Design review of a minibinder against an Actinomycetes phosphatase domain protein

The target is the phosphotyrosine protein phosphatase I domain-containing protein from Actinomycetes bacterium.

Target sequence: MKKVLFVCVGNAGRSQMAQAFYERRGGEARSAGSRPETEVHQAVGEAMEEIGVDIWNRRPKRLEQADVEWADVVVRMRCGDVCPVISGKEYLDWNLTDPAGLCLEEVRELRAVIEQKVAAL

Starting binder sequence: SEKIAYFLLFILLFDIEDKELMKFIYEVTQNMSLEEIEEIEKEVVAKEFEEGKELLIKRLKEKQQ

A model of the two together, with the target as the first chain:
């Protein structure tokens, strides 16, 4: 399976869920943020726990060059309009809502979208 | 390559979505030495988001000329 790096702004919601889903399939994944938060969002942690996935102790971290170099596929989880082919790496940009401030029901919907997109990788 | 990884790092860190700006960053970084790119990285990541983004673009314009 390809090594996948998931990137969002906070690394506290979208990219953490995506990483967990890809790892659940037996894949190698990392996640990082451009402006990492201090901890996983409560609603995100709760939504993942509901389906048997524990991400509560995961720590958001800042994106580093080494993560990008490690990856075969880089997925940005913000704007989906442009998908440039960059030599040696596949780059994807998914248009996903930031879960900050969302209620649990809204996060469940986002979780389902992310699971579906990760399954198609 | 390490230069492609730095290009991706810059566009991801600064949330760059503009296609022309992405092309500019790619073209300049691919024509620079890895050492020059590493120096710019250290400089821009030490700044706040807005200031770091502005500094990145400024440094790359200087290297282009």

All structures and binding outcomes here are computed predictions, and none has experimental support.

The first mutant is Glu2Val+Ile11Leu+Glu17Ser, made on the starting design as template. In the binder's first helix, Glu2 sits near the like-charged target Glu69, and Ile11 grazes target Arg76 and Tyr91. Glu17, in the following loop, forms a salt bridge with target Arg78 and touches target Cys79. The mutant is predicted to behave as a severely compromised binder. It has no reliable docked model. Losing the salt bridge is a plausible cause, though the changes cannot be separated.

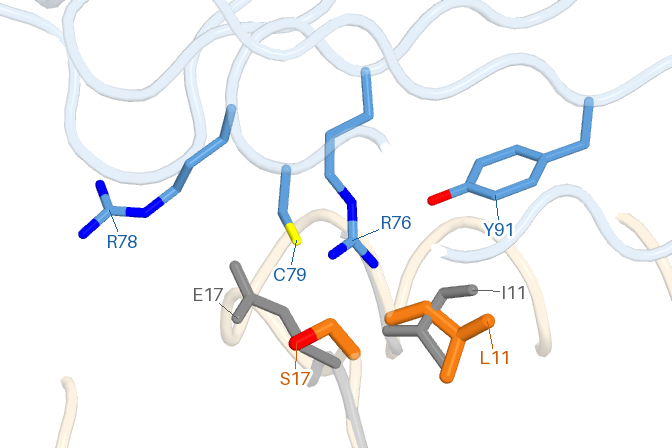
Glu17Ser and Ile11Leu overlaid on the template pose near target Arg76, Arg78, Cys79 and Tyr91, with old side chains gray, new ones orange and target residues blue. In every panel, a dashed line is a polar contact in that particular model; the text follows the consensus of the predictions, so the two can differ.

Tyr6Phe+Ile16Val+Glu17Lys alters Tyr6, which rests against target Gln65, Ile16, which makes a backbone hydrogen bond to target Arg76, and the bridging Glu17. Predicted binding goes down. The placement of the binder is again uncertain. Lysine would bring a positive charge up to target Arg78, which may outweigh the two conservative changes.

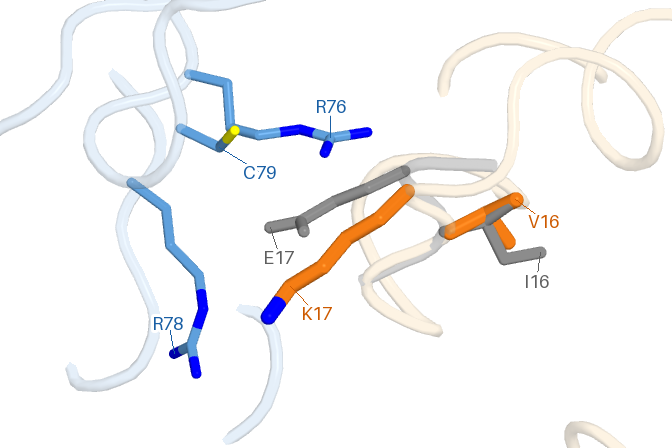
Glu17Lys and Ile16Val overlaid on the template pose near target Arg76, Arg78 and Cys79.

Leu9Phe changes a first-helix residue that lies against target Leu63, Glu64 and Gln65. Versus the template, this mutant is probably the stronger binder, and it becomes the new template. Phe9 keeps the same partners, while binder Leu12 gains target Val74 and binder Ala5 eases away from target Val68. The flat ring likely covers the leucine and the nonpolar parts of the neighboring side chains more fully.

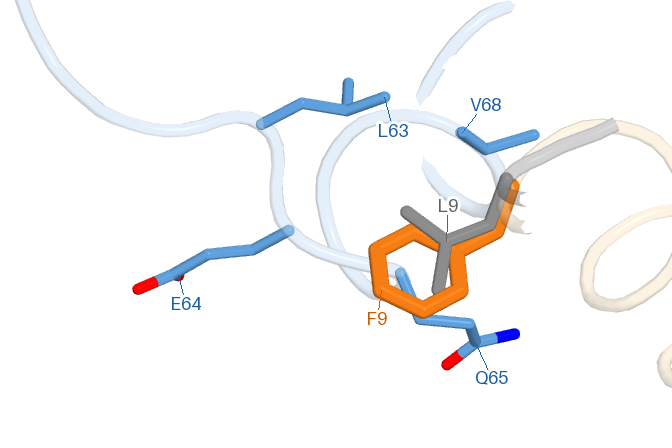
Leu9Phe beside target Leu63, Glu64, Gln65 and Val68.

Leu13Thr+Asp15Asn+Glu17Thr replaces Leu13, which brushes target Ser34, Arg62 and Leu63, and both loop acids. Each acid forms a salt bridge with target Arg78, and Asp15 adds a backbone hydrogen bond to it. Modelled binding is far worse than that of the template. No dependable pose emerges. Removing both negative charges from beside the arginine is the likeliest explanation, although the smaller side chain at 13 may contribute.

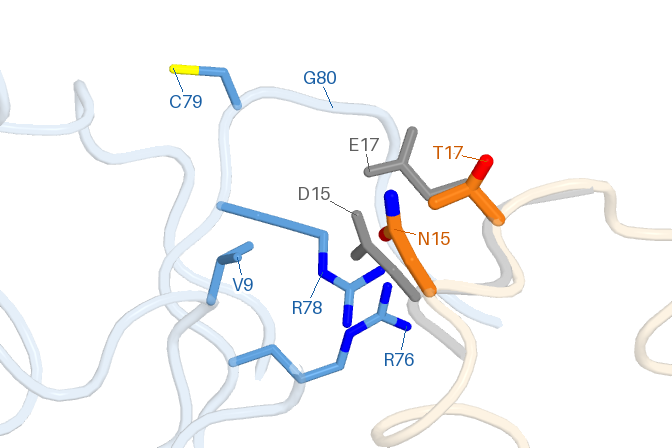
Asp15Asn and Glu17Thr overlaid on the template pose near target Val9, Arg76, Arg78 and Cys79.

In Ala5Glu+Val45Asp, the original Ala5 lightly meets target Gln65, Val68 and Glu69, and Val45, in the third helix, makes a backbone hydrogen bond to target Arg62. The mutant is expected to behave as a much poorer binder. Its docking is unresolved. Glu5 might be crowded or repelled by target Glu69, and aspartate, a poor helix former, might unsettle the third helix.

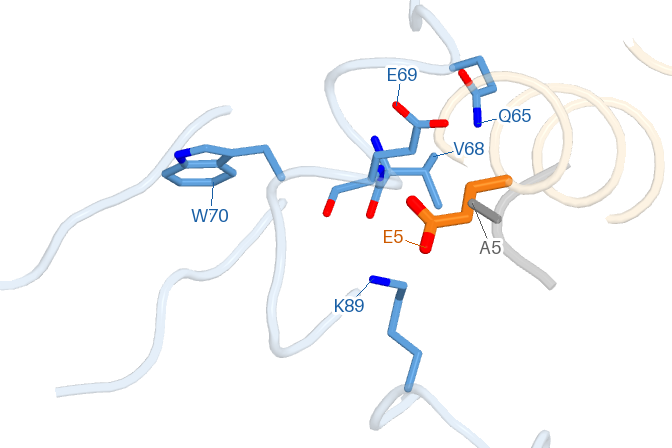
Ala5Glu overlaid on the template pose near target Gln65, Val68, Glu69 and Lys89.

Leu8Asn+Lys19Gly changes Leu8, which nestles among target Val68, Ile86, Lys89 and Tyr91, and Lys19, a second-helix residue that skims target Val82. Predicted binding stays about where it was, and the template is kept. Neither new residue holds a consistent contact. Binder Phe7 also loses target Ile86, Leu12 loses target Val74, and Asp15 loses its bridge to target Arg78. The contacts do not explain why so much can go at no apparent cost.

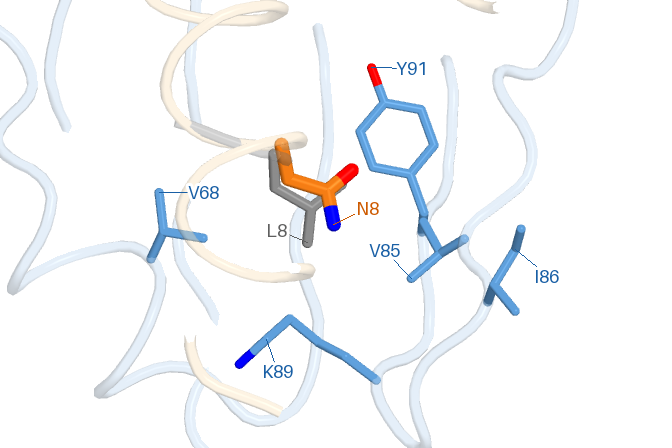
Leu8Asn beside target Val68, Val85, Ile86, Lys89 and Tyr91.

Ile4Glu+Leu8Ile+Phe49His revisits Leu8 along with Ile4, which touches target Ile86, and Phe49, which lies against target Arg35 from the fourth helix. Against the template, the mutant is likely the stronger binder, and all three changes are carried forward. Ile8 and His49 keep their predecessors' partners. Glu4 retains target Ile86 and hydrogen bonds to the backbone of target Ser87. Binder Ile11 gains a backbone hydrogen bond to target Arg76, while Leu12 loses target Val74. The new polar contacts may help, but no single change can be credited.

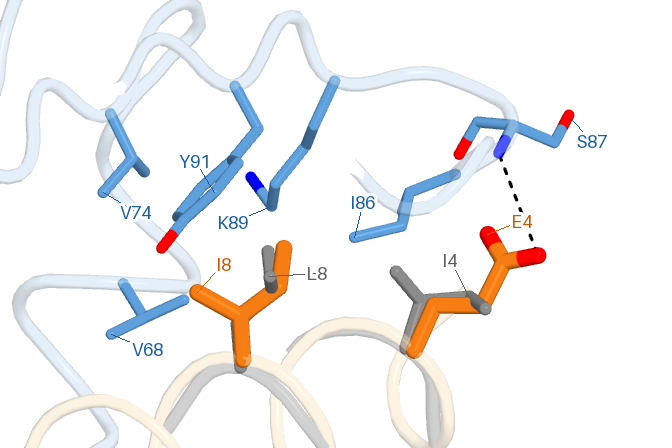
Leu8Ile and Ile4Glu beside target Val68, Ile86, Ser87, Lys89 and Tyr91.

Glu2Arg reverses the charge of the binder residue near target Glu69. Computed binding is on par with that of the template, and the change is not kept. Arg2 does reach the glutamate and forms a salt bridge. An ion pair at the tip of a helix may be too mobile and exposed to water to add much.

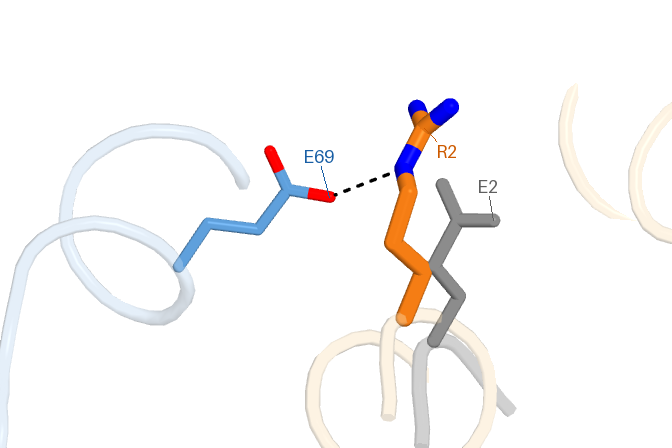
Glu2Arg beside target Glu69.

Glu4Leu+Met22Ala replaces Glu4, with its contacts to target Ile86 and Ser87, and Met22, a second-helix residue that just reaches target Arg76. The mutant is predicted to behave much like the template, which stays in place. Leu4 touches only target Ile86, and Ala22 grazes target Val82. The hydrogen bonds from position 4 to target Ser87 and from Ile11 to target Arg76 both disappear, which suggests that neither is essential.

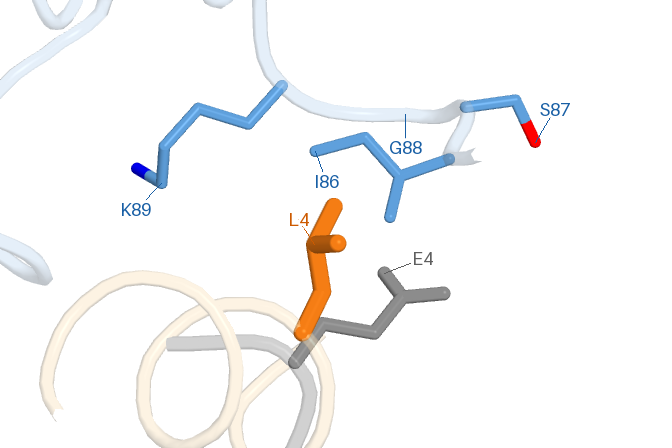
Glu4Leu beside target Ile86, Ser87, Gly88 and Lys89.

Tyr26Phe removes the hydroxyl from a second-helix residue that has no lasting contact with the target. Expected binding stays put, and so does the template. Phe26 makes only glancing contact with target Val85, so either ring probably buries little target surface.

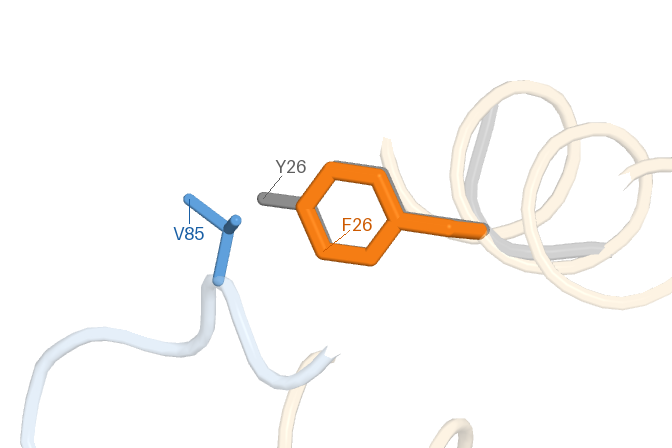
Tyr26Phe beside target Val85.

Glu2Lys+Ala5Ser changes two binder residues around target Glu69: the like-charged Glu2 and Ala5, which now rests against it. Relative to the template, this is probably the stronger binder, and it takes over as template. Lys2 lies along target Glu69, and Ser5 lightly touches target Gln65, Val68, Glu69 and Lys89. Relief of repulsion is a tempting explanation, but arginine alone brought no predicted gain, so the serine or the particular pairing may matter.

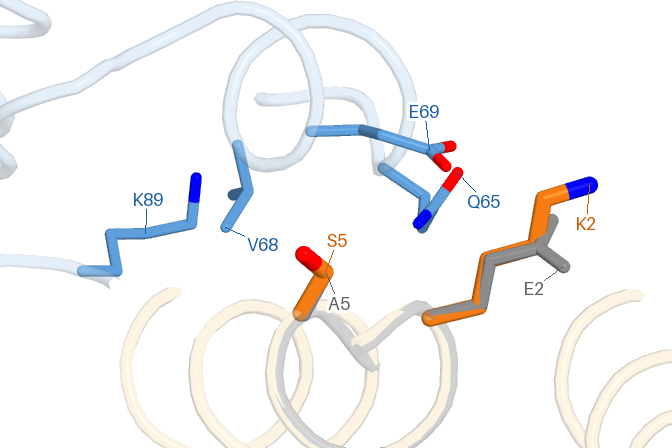
Ala5Ser and Glu2Lys beside target Gln65, Val68, Glu69 and Lys89.

Phe9Trp+Glu41Asp enlarges the ring that covers target Leu63, Glu64, Gln65 and Val68, and shortens Glu41, a third-helix residue that brushes target Gln65. Predicted binding falls far below that of the template. Trp9 keeps the same partners and Asp41 has no stable one. Further along, binder Ile11 loses its hydrogen bond to target Arg76 and replaces Leu12 against target Tyr91, Leu13 leaves target Arg62, and Glu17 gains packing with target Arg78. The bulkier ring may shift the helix, though Asp41 could share responsibility.

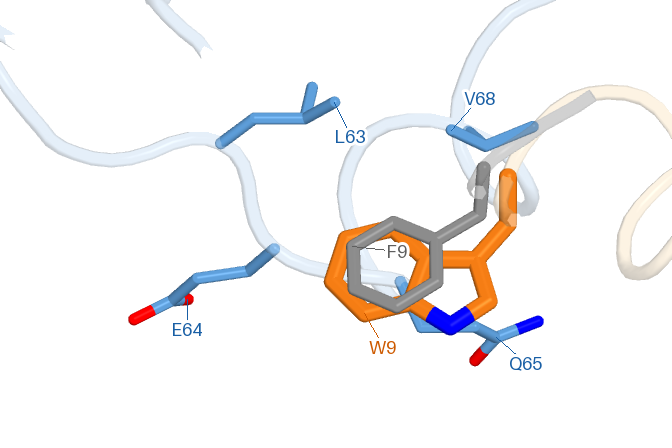
Phe9Trp beside target Leu63, Glu64, Gln65 and Val68.

Leu13Lys+Ile16Gln swaps out Leu13, now seated against target Arg62 and Leu63, and Ile16, with its backbone hydrogen bond to target Arg76. In the model, the mutant behaves as a badly compromised binder. Gln16 preserves the bond, but Lys13 puts a positive charge near target Arg62. Binder Val45 loses its hydrogen bond to that arginine, Ile11 loses its bond to target Arg76, and Leu12 leaves target Tyr91. Repulsion in place of nonpolar packing is a likely contributor.

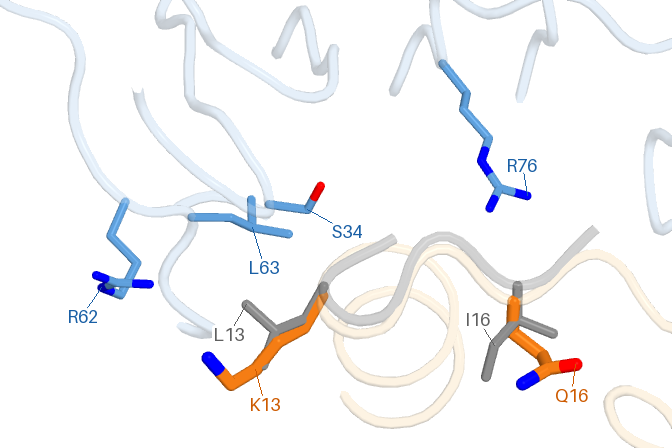
Leu13Lys and Ile16Gln beside target Ser34, Arg62, Leu63 and Arg76.

Tyr6Asp+Met22Gln+Val45Ala changes Tyr6 against target Gln65, Met22 at the fringe of target Arg76 and Val82, and Val45, backbone-bonded to target Arg62. Computed binding drops. Asp6 hydrogen bonds to target Gln65 but sits near the like-charged target Glu69. Gln22 remains peripheral, Ala45 keeps the backbone bond, and binder Ile11 loses its bond to target Arg76. Trading a ring for an acid beside a glutamate may account for the decline.

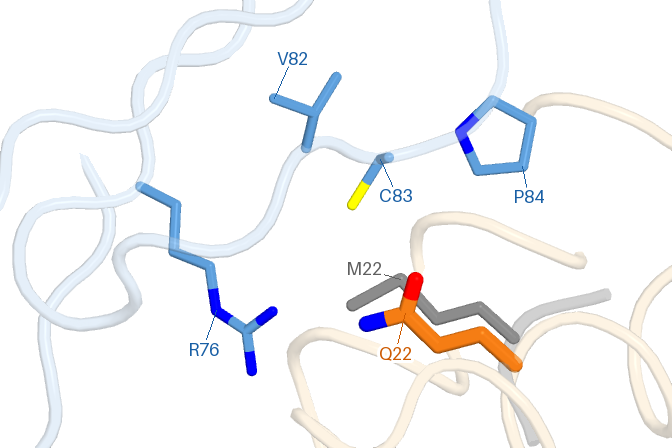
Met22Gln beside target Arg76, Val82, Cys83 and Pro84.

Asp15Phe replaces a loop acid that, in the current template, hydrogen bonds to target Ser34 and forms a salt bridge with target Arg35. Compared with the template, the mutant is probably a far weaker binder. Phe15 settles against target Cys8, Val9, Arg76 and Arg78. Meanwhile binder Glu4 loses target Ile86, Ile8 loses target Tyr91, and Ile11 loses its bond to target Arg76. The new packing apparently cannot replace a carboxylate among these arginines, and the ring may displace the first helix.

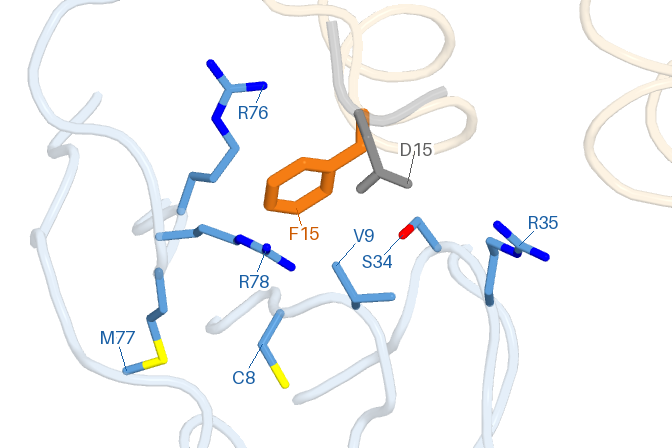
Asp15Phe beside target Cys8, Val9, Ser34, Arg35, Arg76 and Arg78.

Tyr26Arg returns to the second-helix tyrosine that lacks a consistent target partner. Modelled binding is better than that of the template, and the change is adopted. Arg26 hydrogen bonds to the backbone of target Ile86, and binder Glu17 gains packing with target Arg78. This comes despite Glu4 losing target Ile86 and both Ile8 and Leu12 losing target Tyr91. The long, flexible donor seems to reach a backbone carbonyl that tyrosine does not engage and phenylalanine cannot hydrogen bond to.

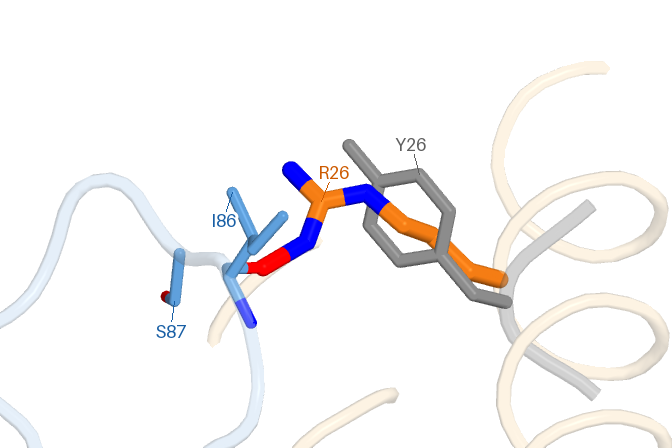
Tyr26Arg beside target Ile86 and Ser87.

Ile16His+Lys19Ile changes Ile16, still backbone-bonded to target Arg76, and Lys19, which now skims target Cys83. The mutant is predicted to behave as a compromised binder. His16 keeps the bond and Ile19 finds no regular partner, so the contacts offer little explanation. Isoleucine at 16 may help hold the loop in shape.

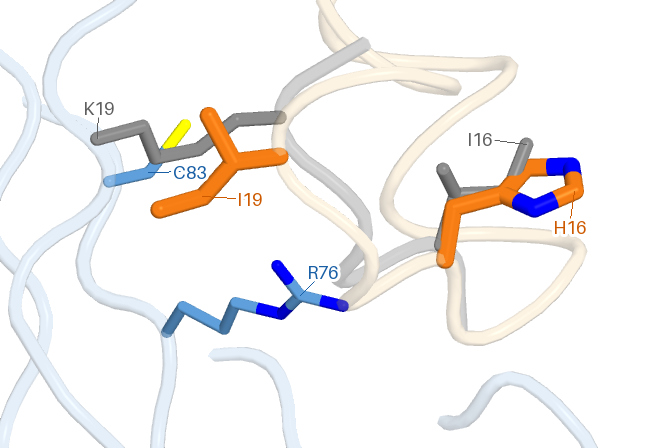
Ile16His and Lys19Ile beside target Arg76 and Cys83.

The best design overall is the template carrying Glu2Lys+Ile4Glu+Ala5Ser+Leu8Ile+Leu9Phe+Tyr26Arg+Phe49His. Its interface is modelled with confidence, and it is predicted to bind far better than the starting design.

Final binder sequence: SKKESYFIFFILLFDIEDKELMKFIREVTQNMSLEEIEEIEKEVVAKEHEEGKELLIKRLKEKQQ

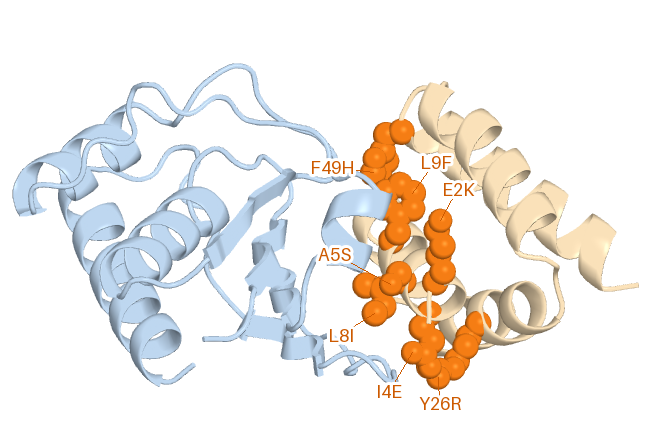
The whole final complex, with the target pale blue, the binder pale orange and side chains that differ from the start as orange spheres.

Against this target, the predictions favor a largely nonpolar helix face followed by an acidic loop. On the helix, they favor phenylalanine at binder position 9 over target Leu63 to Gln65 and Val68, and leucine at 13 against target Arg62 and Leu63. Leu12, never varied, lies between target Val7, Leu63 and Arg76. In the loop, they favor Asp15 facing target Ser34 and Arg35, and Glu17 paired with target Arg78. Ile16 and Val45 hydrogen bond through their backbones to target Arg76 and Arg62, and every mutant replacing either fares worse, though always with other changes present.

At the edges, the predictions favor arginine at binder position 26 to reach the backbone of target Ile86, and lysine at 2 together with a small serine at 5 beside target Glu69. Positions 4 and 8 appear to accept either polar or nonpolar side chains, and His49 against target Arg35 is never tested alone. The clearest thing to avoid is a bulky nonpolar residue in place of Asp15. On the weaker evidence of combined changes, the predictions also disfavor losing the acid at 17, lysine at 13, acids at 5 or 6, and tryptophan at 9.